# A nanobody against a helical surface of a sulfur relay protein

The nanobody covered a helical surface on a TusE/DsrC/DsvC family sulfur relay protein from a Deltaproteobacteria bacterium. Valine, alanine, isoleucine and tyrosine side chains formed a nonpolar patch there, bordered mostly by positive charges. All structures and outcomes below were computed predictions, and none was checked by experiment.

Target sequence: MPTVEYEGKSFNVDEDGFIDDFNNWNEDWMIYVKSTEGIEELTDEHKKVVEVLQAYYKKNGIAPMVRILSKVTGYKLKYIYELFPSGPGKGACKMAGLPKPTGCV

Starting nanobody: EVQLVESGGGLVQTGDSLRLSCAASGSTSSILWEAWFRQAPGKQRELVARVYFGILTEYADFAKVRFTISRDTAKQTVYLQMSSLRPEDTAVYYCAVELNDRTYWGQGTQVTVSS

Backbone model:
Amino acid sequence: MPTVEYEGKSFNVDEDGFIDDFNNWNEDWMIYVKSTEGIEELTDEHKKVVEVLQAYYKKNGIAPMVRILSKVTGYKLKYIYELFPSGPGKGACKMAGLPKPTGCV
Amino acid sequence: EVQLVESGGGLVQTGDSLRLSCAASGSTSSILWEAWFRQAPGKQRELVARVYFGILTEYADFAKVRFTISRDTAKQTVYLQMSSLRPEDTAVYYCAVELNDRTYWGQGTQVTVSS
Repeated sequence: MPTVEYEGKSFNVDEDGFIDDFNNWNEDWMIYVKSTEGIEELTDEHKKVVEVLQAYYKKNGIAPMVRILSKVTGYKLKYIYELFPSGPGKGACKMAGLPKPTGCV
Repeated sequence: EVQLVESGGGLVQTGDSLRLSCAASGSTSSILWEAWFRQAPGKQRELVARVYFGILTEYADFAKVRFTISRDTAKQTVYLQMSSLRPEDTAVYYCAVELNDRTYWGQGTQVTVSS
């Protein structure tokens, strides 16, 4: 398993750079992903998207479809791309510590 | 299809506590959210509390401190614990769920808070 080191913190990741164990997720992981995604500030809107993704994943064991994420957050897909330039999958799901989604955009 | 039956309403005094129950029967797999709404006479129905995926809760501002939504998965029951009740909490309280892009409503239970 590769590791990522950022500002004195270490994370085990899969081959696509997603955290290998959701239970190892913390706010330092969010800061790392923020830096790799080129996000200037983590706003309350970013945190809301991450919170919804994590809650859905805790219940269902998979990432939600974009339609569900959009419905629950109240954010249209275009706005989610503004928050996370790599999109709901490679951006938001990654920041939330979910495994690489198969069905998420 | 799902059927919802609320219970636990009644007449109480200002400052009292009351717990509402919402029993669900029928097919309840894949519920997106469960919620309590209320409607006072002459007012629009308003959200009180909601839980998404059985985990993520949200509350109306008036409910954040005094009310708690919870669930018992084994009994297929959703609760609303209300404390420090005030006359303005007087309303019919409705249980609702979303399942398969449809909203299902209970028939409501009356809560009356006297001063």

Numbering is sequential along each chain and follows no antibody scheme. In the starting binder, Phe53 of CDR2 lay against target Val52, Ala55, Tyr56, Lys59 and Val72, flanked by binder Tyr52, Ile55 and Leu56. Leu32 of CDR1 touched target Ile68 and Lys71. In CDR3, Glu98 formed a salt bridge with target Lys71, and Asp101 paired with target Arg67 and Lys71. This design was the first baseline.

## CDR2 and the nonpolar patch

F53Y+E98N made predicted binding far weaker. The mutant could not be placed reliably on the target, so its contacts were unknown. It added a hydroxyl to the CDR2 ring on the nonpolar patch and removed the CDR3 charge that had paired with target Lys71. Either could have been responsible.

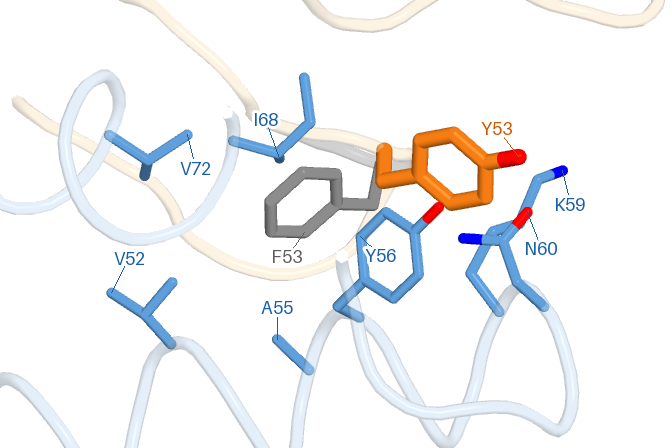
F53Y laid onto the baseline pose near target Val52, Tyr56 and Val72, with the old side chain gray, the new one orange and target residues blue. Each close-up shows one of several predicted models, with close polar atoms joined by dashes; the discussion ignores those that don't recur across predictions.

F53D was computed to be highly unfavorable. The phenyl ring had covered target Val52, Ala55 and Val72, whereas aspartate gave no dependable binding position. A short carboxylate probably left that surface uncovered and was costly to remove from water, even with target Lys59 nearby.

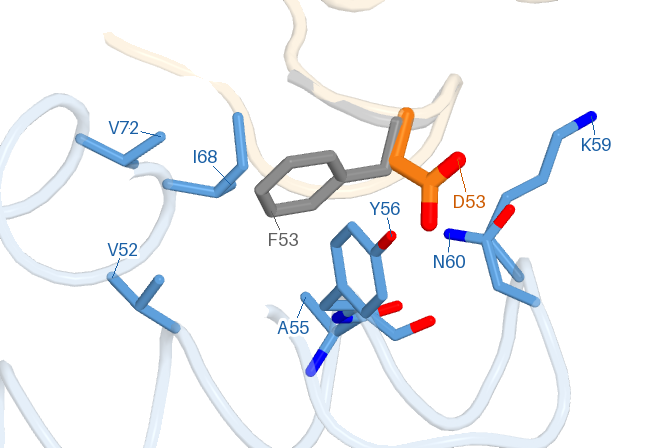
F53D superimposed on the baseline pose, with target Val52, Ala55, Tyr56 and Lys59.

With F53M+L56N, the modelled interface deteriorated sharply, and no convincing complex emerged. In CDR2, a flexible chain replaced the flat ring, and a polar amide replaced the leucine that had rested on target Glu51 and Val52. Both plausibly reduced nonpolar packing, but their effects could not be separated.

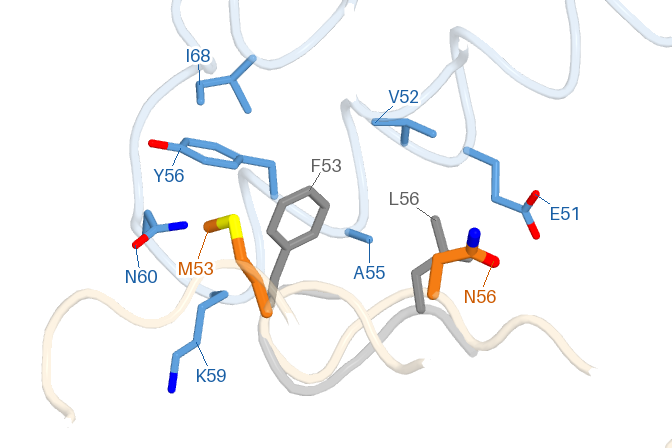
F53M+L56N laid onto the baseline pose beside target Glu51, Val52, Ala55 and Tyr56.

## Where CDR1 and CDR2 meet

L32F+F53W came out ahead in the prediction and became the baseline. In CDR1, Phe32 kept leucine's contacts with target Ile68 and Lys71 and also reached Val72. In CDR2, Trp53 touched the same target residues as phenylalanine had. The larger aromatic side chains may have filled the space around target Val72 more completely, although this mutant did not show what each contributed.

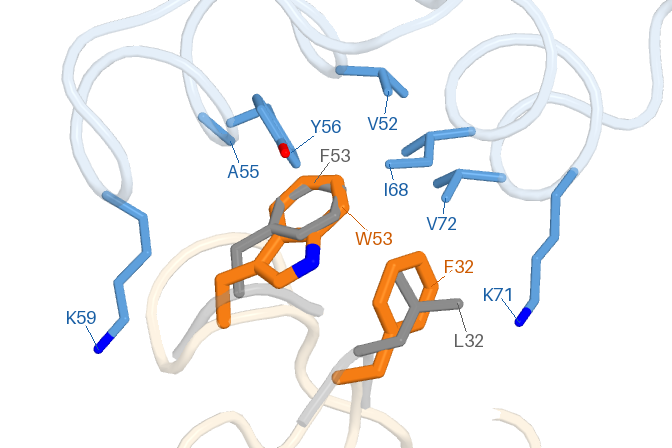
L32F+F53W with target Val52, Tyr56, Ile68, Lys71 and Val72.

F32V+Y52F fell far behind that baseline in the prediction, with no trustworthy placement. Binder Phe32 and Tyr52 had both touched target Val72. Valine may have been too short to replace the CDR1 ring, or the hydroxyl lost from CDR2 may have had a role that the contacts did not reveal.

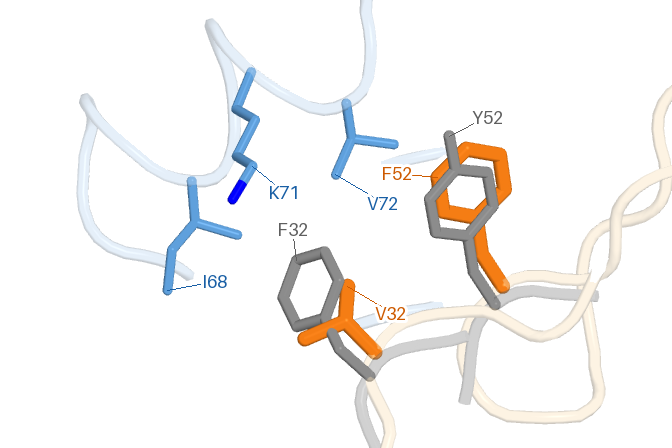
F32V+Y52F beside target Ile68, Lys71 and Val72.

For W53F+L56F, predicted binding was much weaker and the docking uncertain. The mutations shrank the central CDR2 ring and put a bulkier side chain where binder Leu56 had met target Val52 and Ala55. Phe53 had been compatible with the starting interface, so crowding at position 56 was a plausible but unproven contributor.

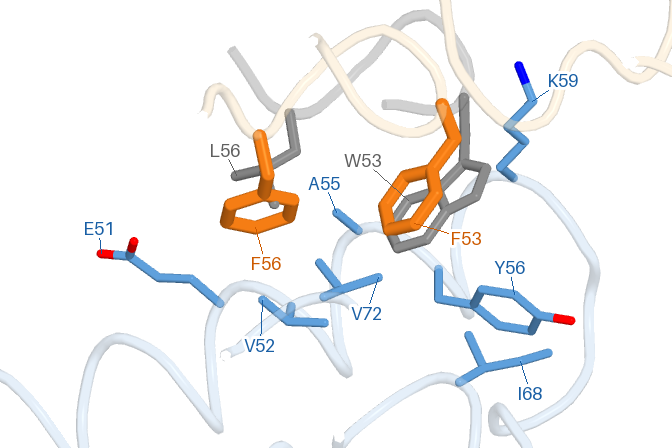
W53F+L56F with target Glu51, Val52, Ala55 and Tyr56.

## The charged border

W53F+E98D was strongly unfavorable in the computation, which left the new contacts unresolved. Besides reducing the CDR2 ring, it shortened the CDR3 acid that had paired with target Lys71. Aspartate may have lacked the reach, but this mutant shared W53F with the previous one, so losing tryptophan could also have explained both results.

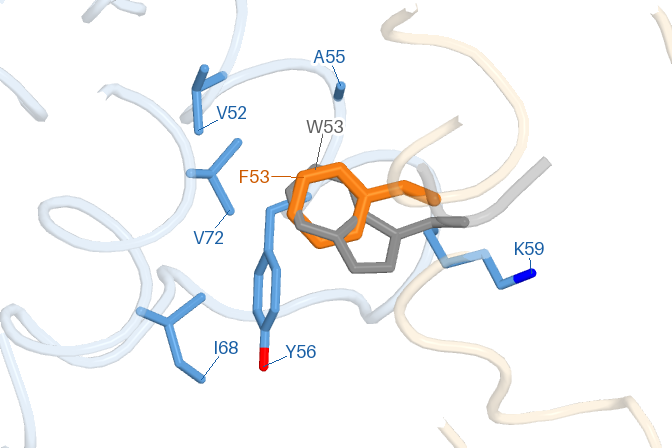
The W53F mutation among target Val52, Ala55, Tyr56 and Val72.

With S30D+D101E, the modelled interface improved, and both mutations were carried forward. In the preceding baseline, Asp101 of CDR3 had paired only with target Lys71. The longer Glu101 paired with target Arg67 instead, perhaps spreading the binder's acids more usefully, since Glu98 already served that lysine. Position 30 in CDR1 made no steady contact before or after, although its new charge might have suited the basic surface.

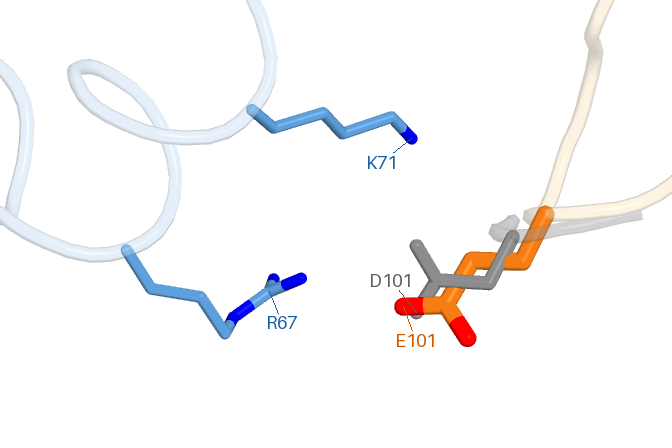
The D101E mutation with target Arg67 and Lys71.

S29D left predicted binding essentially unchanged and was not kept. Neither serine nor aspartate at this CDR1 position engaged the target consistently, and elsewhere binder Leu56 lost its contact with target Ala55. An extra negative charge here apparently offered little.

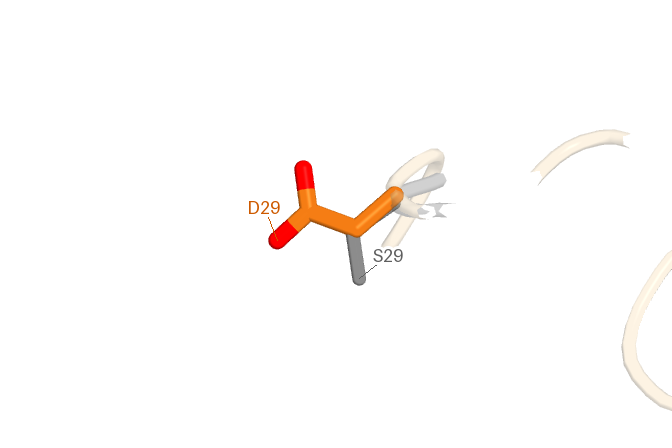
S29D, with no target residue near enough to draw.

## The aromatic center

F32W+W53I came out far behind in the prediction and had no reliable orientation on the target. It enlarged the CDR1 ring beside target Ile68, Lys71 and Val72 while replacing the broad CDR2 indole with a small branched chain. Both positions stayed hydrophobic, which suggested that shape mattered at one or both.

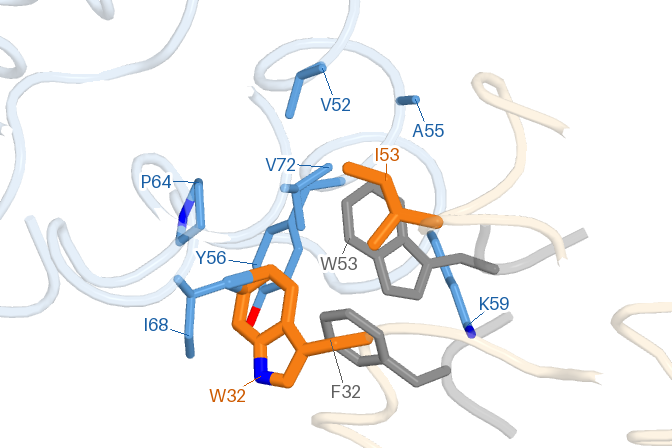
F32W+W53I with target Val52, Tyr56, Pro64, Ile68 and Val72.

F32Y weakened predicted binding greatly. Binder Phe32 had rested against target Ile68, Lys71 and Val72, but the tyrosine mutant found no well-defined position. The only difference was a hydroxyl, which probably lacked either room or a hydrogen-bond partner at this site.

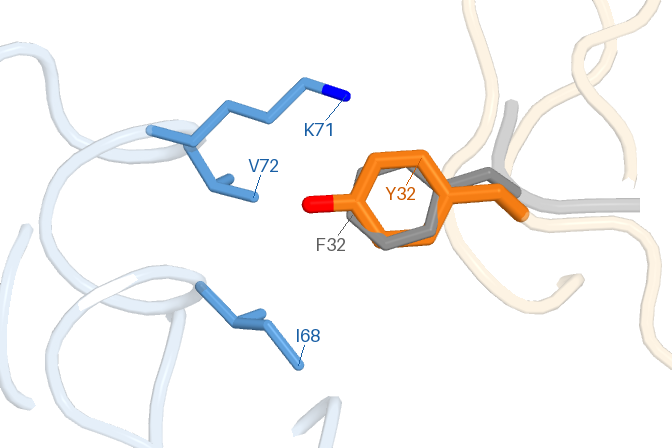
F32Y beside target Ile68, Lys71 and Val72.

After W53R, the modelled interface deteriorated severely, and no credible arrangement replaced the indole's contacts across the patch. Arginine is long, but it would have brought a positive charge onto nonpolar side chains and close to target Lys59, a likely mismatch on both grounds.

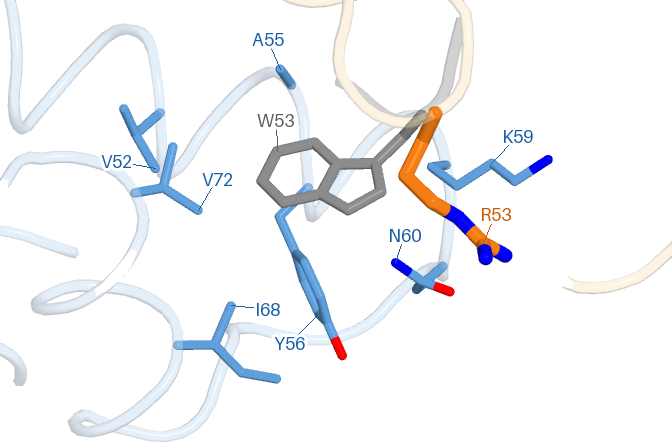
W53R overlaid on the baseline pose near target Val52, Tyr56, Lys59 and Val72.

## CDR1 and its neighboring loops

I31F was computed to be favorable and joined the baseline. Neither isoleucine nor phenylalanine at this CDR1 position touched the target steadily. However, the adjacent binder Asp30 now lay against target Lys59 and formed a salt bridge with it, while binder Leu56 lost contact with target Ala55. The benefit may have been indirect, with the ring settling the loop so that the aspartate met a partner.

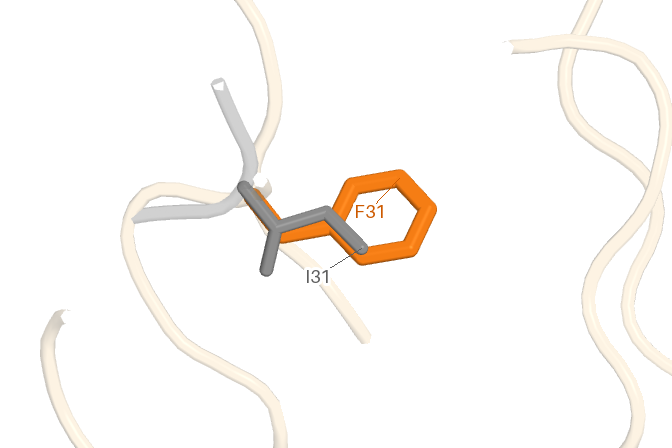
I31F, with no target residue within drawing distance.

F32L, a return to the starting residue, made predicted binding weaker. Leucine retained the contact with target Lys71 but lost those with Ile68 and Val72. This single mutation showed that Phe32 contributed in its own right in this background, probably by spanning nonpolar surface that leucine covered less well.

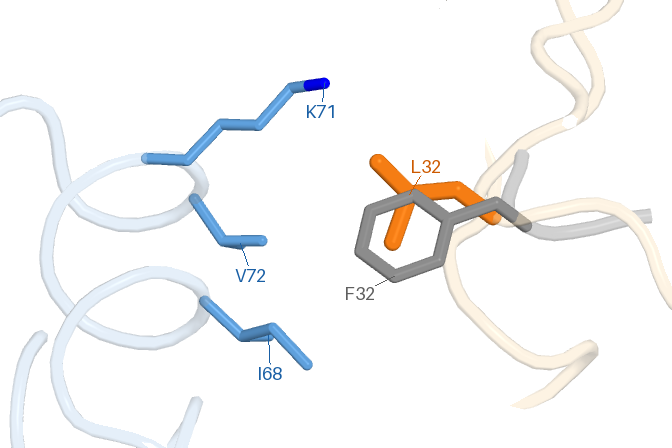
F32L with target Ile68, Lys71 and Val72.

F32Y+E101Q finished far behind the baseline in the prediction, with its binding position undetermined. It added the CDR1 hydroxyl again and neutralized the CDR3 acid that had paired with target Arg67. Because F32Y alone had been very damaging in the previous baseline, the result said little about the value of that salt bridge.

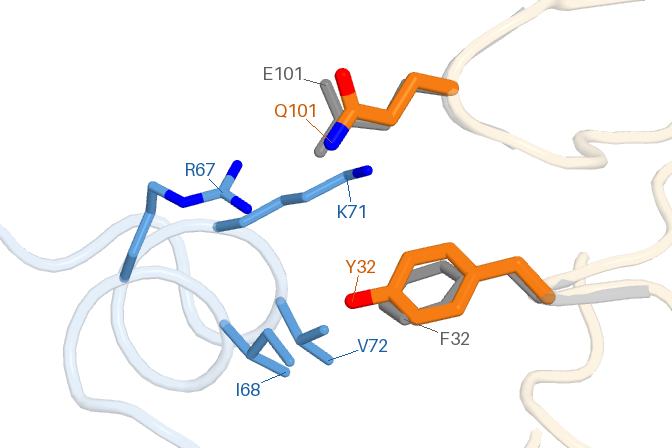
F32Y+E101Q laid onto the baseline pose with target Arg67, Ile68, Lys71 and Val72.

W53E was computed to be very unfavorable and yielded no dependable complex. Glutamate removed the CDR2 ring that had stretched from target Val52 to Val72. As with aspartate and arginine, the likely cause was lost packing combined with a charge on a largely nonpolar site.

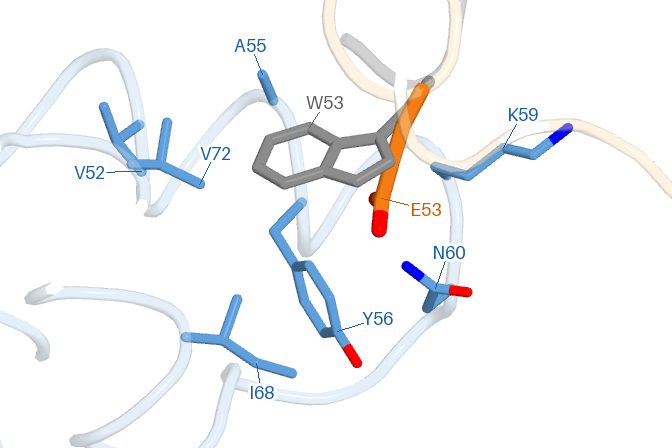
W53E superimposed on the baseline pose near target Val52, Ala55, Tyr56 and Lys59.

## The whole interface

The best design carried S30D+I31F+L32F+F53W+D101E. It came out far ahead of the starting nanobody in the prediction, and its interface was modelled with confidence.

Final sequence: EVQLVESGGGLVQTGDSLRLSCAASGSTSDFFWEAWFRQAPGKQRELVARVYWGILTEYADFAKVRFTISRDTAKQTVYLQMSSLRPEDTAVYYCAVELNERTYWGQGTQVTVSS

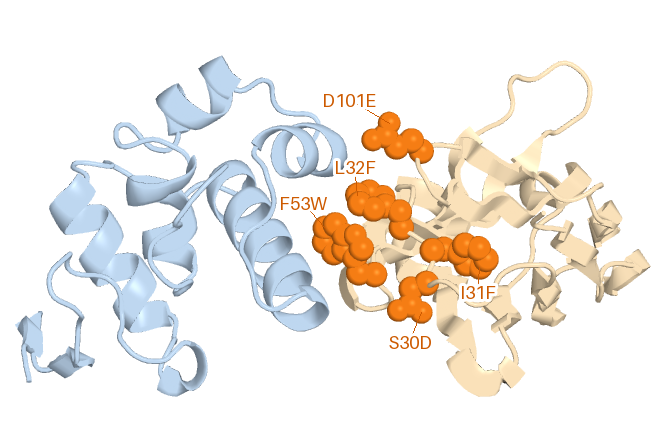
The final complex, with the target pale blue, the binder pale orange and side chains that differ from the start as orange spheres.

The predictions favored an aromatic center, with binder Phe32 on target Ile68, Lys71 and Val72, and binder Trp53 across target Val52, Ala55, Tyr56, Lys59 and Val72. Binder Tyr52, Ile55 and Leu56 completed the packing, although none was tested alone. Around this center, the favored design had acids that reached specific partners: binder Asp30 to target Lys59, Glu98 to Lys71 and Glu101 to Arg67. Phenylalanine was also preferred to isoleucine at binder position 31, possibly as support for the loop.

The clearest things to avoid, according to the predictions, were a charge of either sign at binder position 53 and a hydroxyl-bearing ring or smaller side chain at position 32. The computed preference was for large, well-fitted rings on the nonpolar patch, with negative charges kept at its basic border.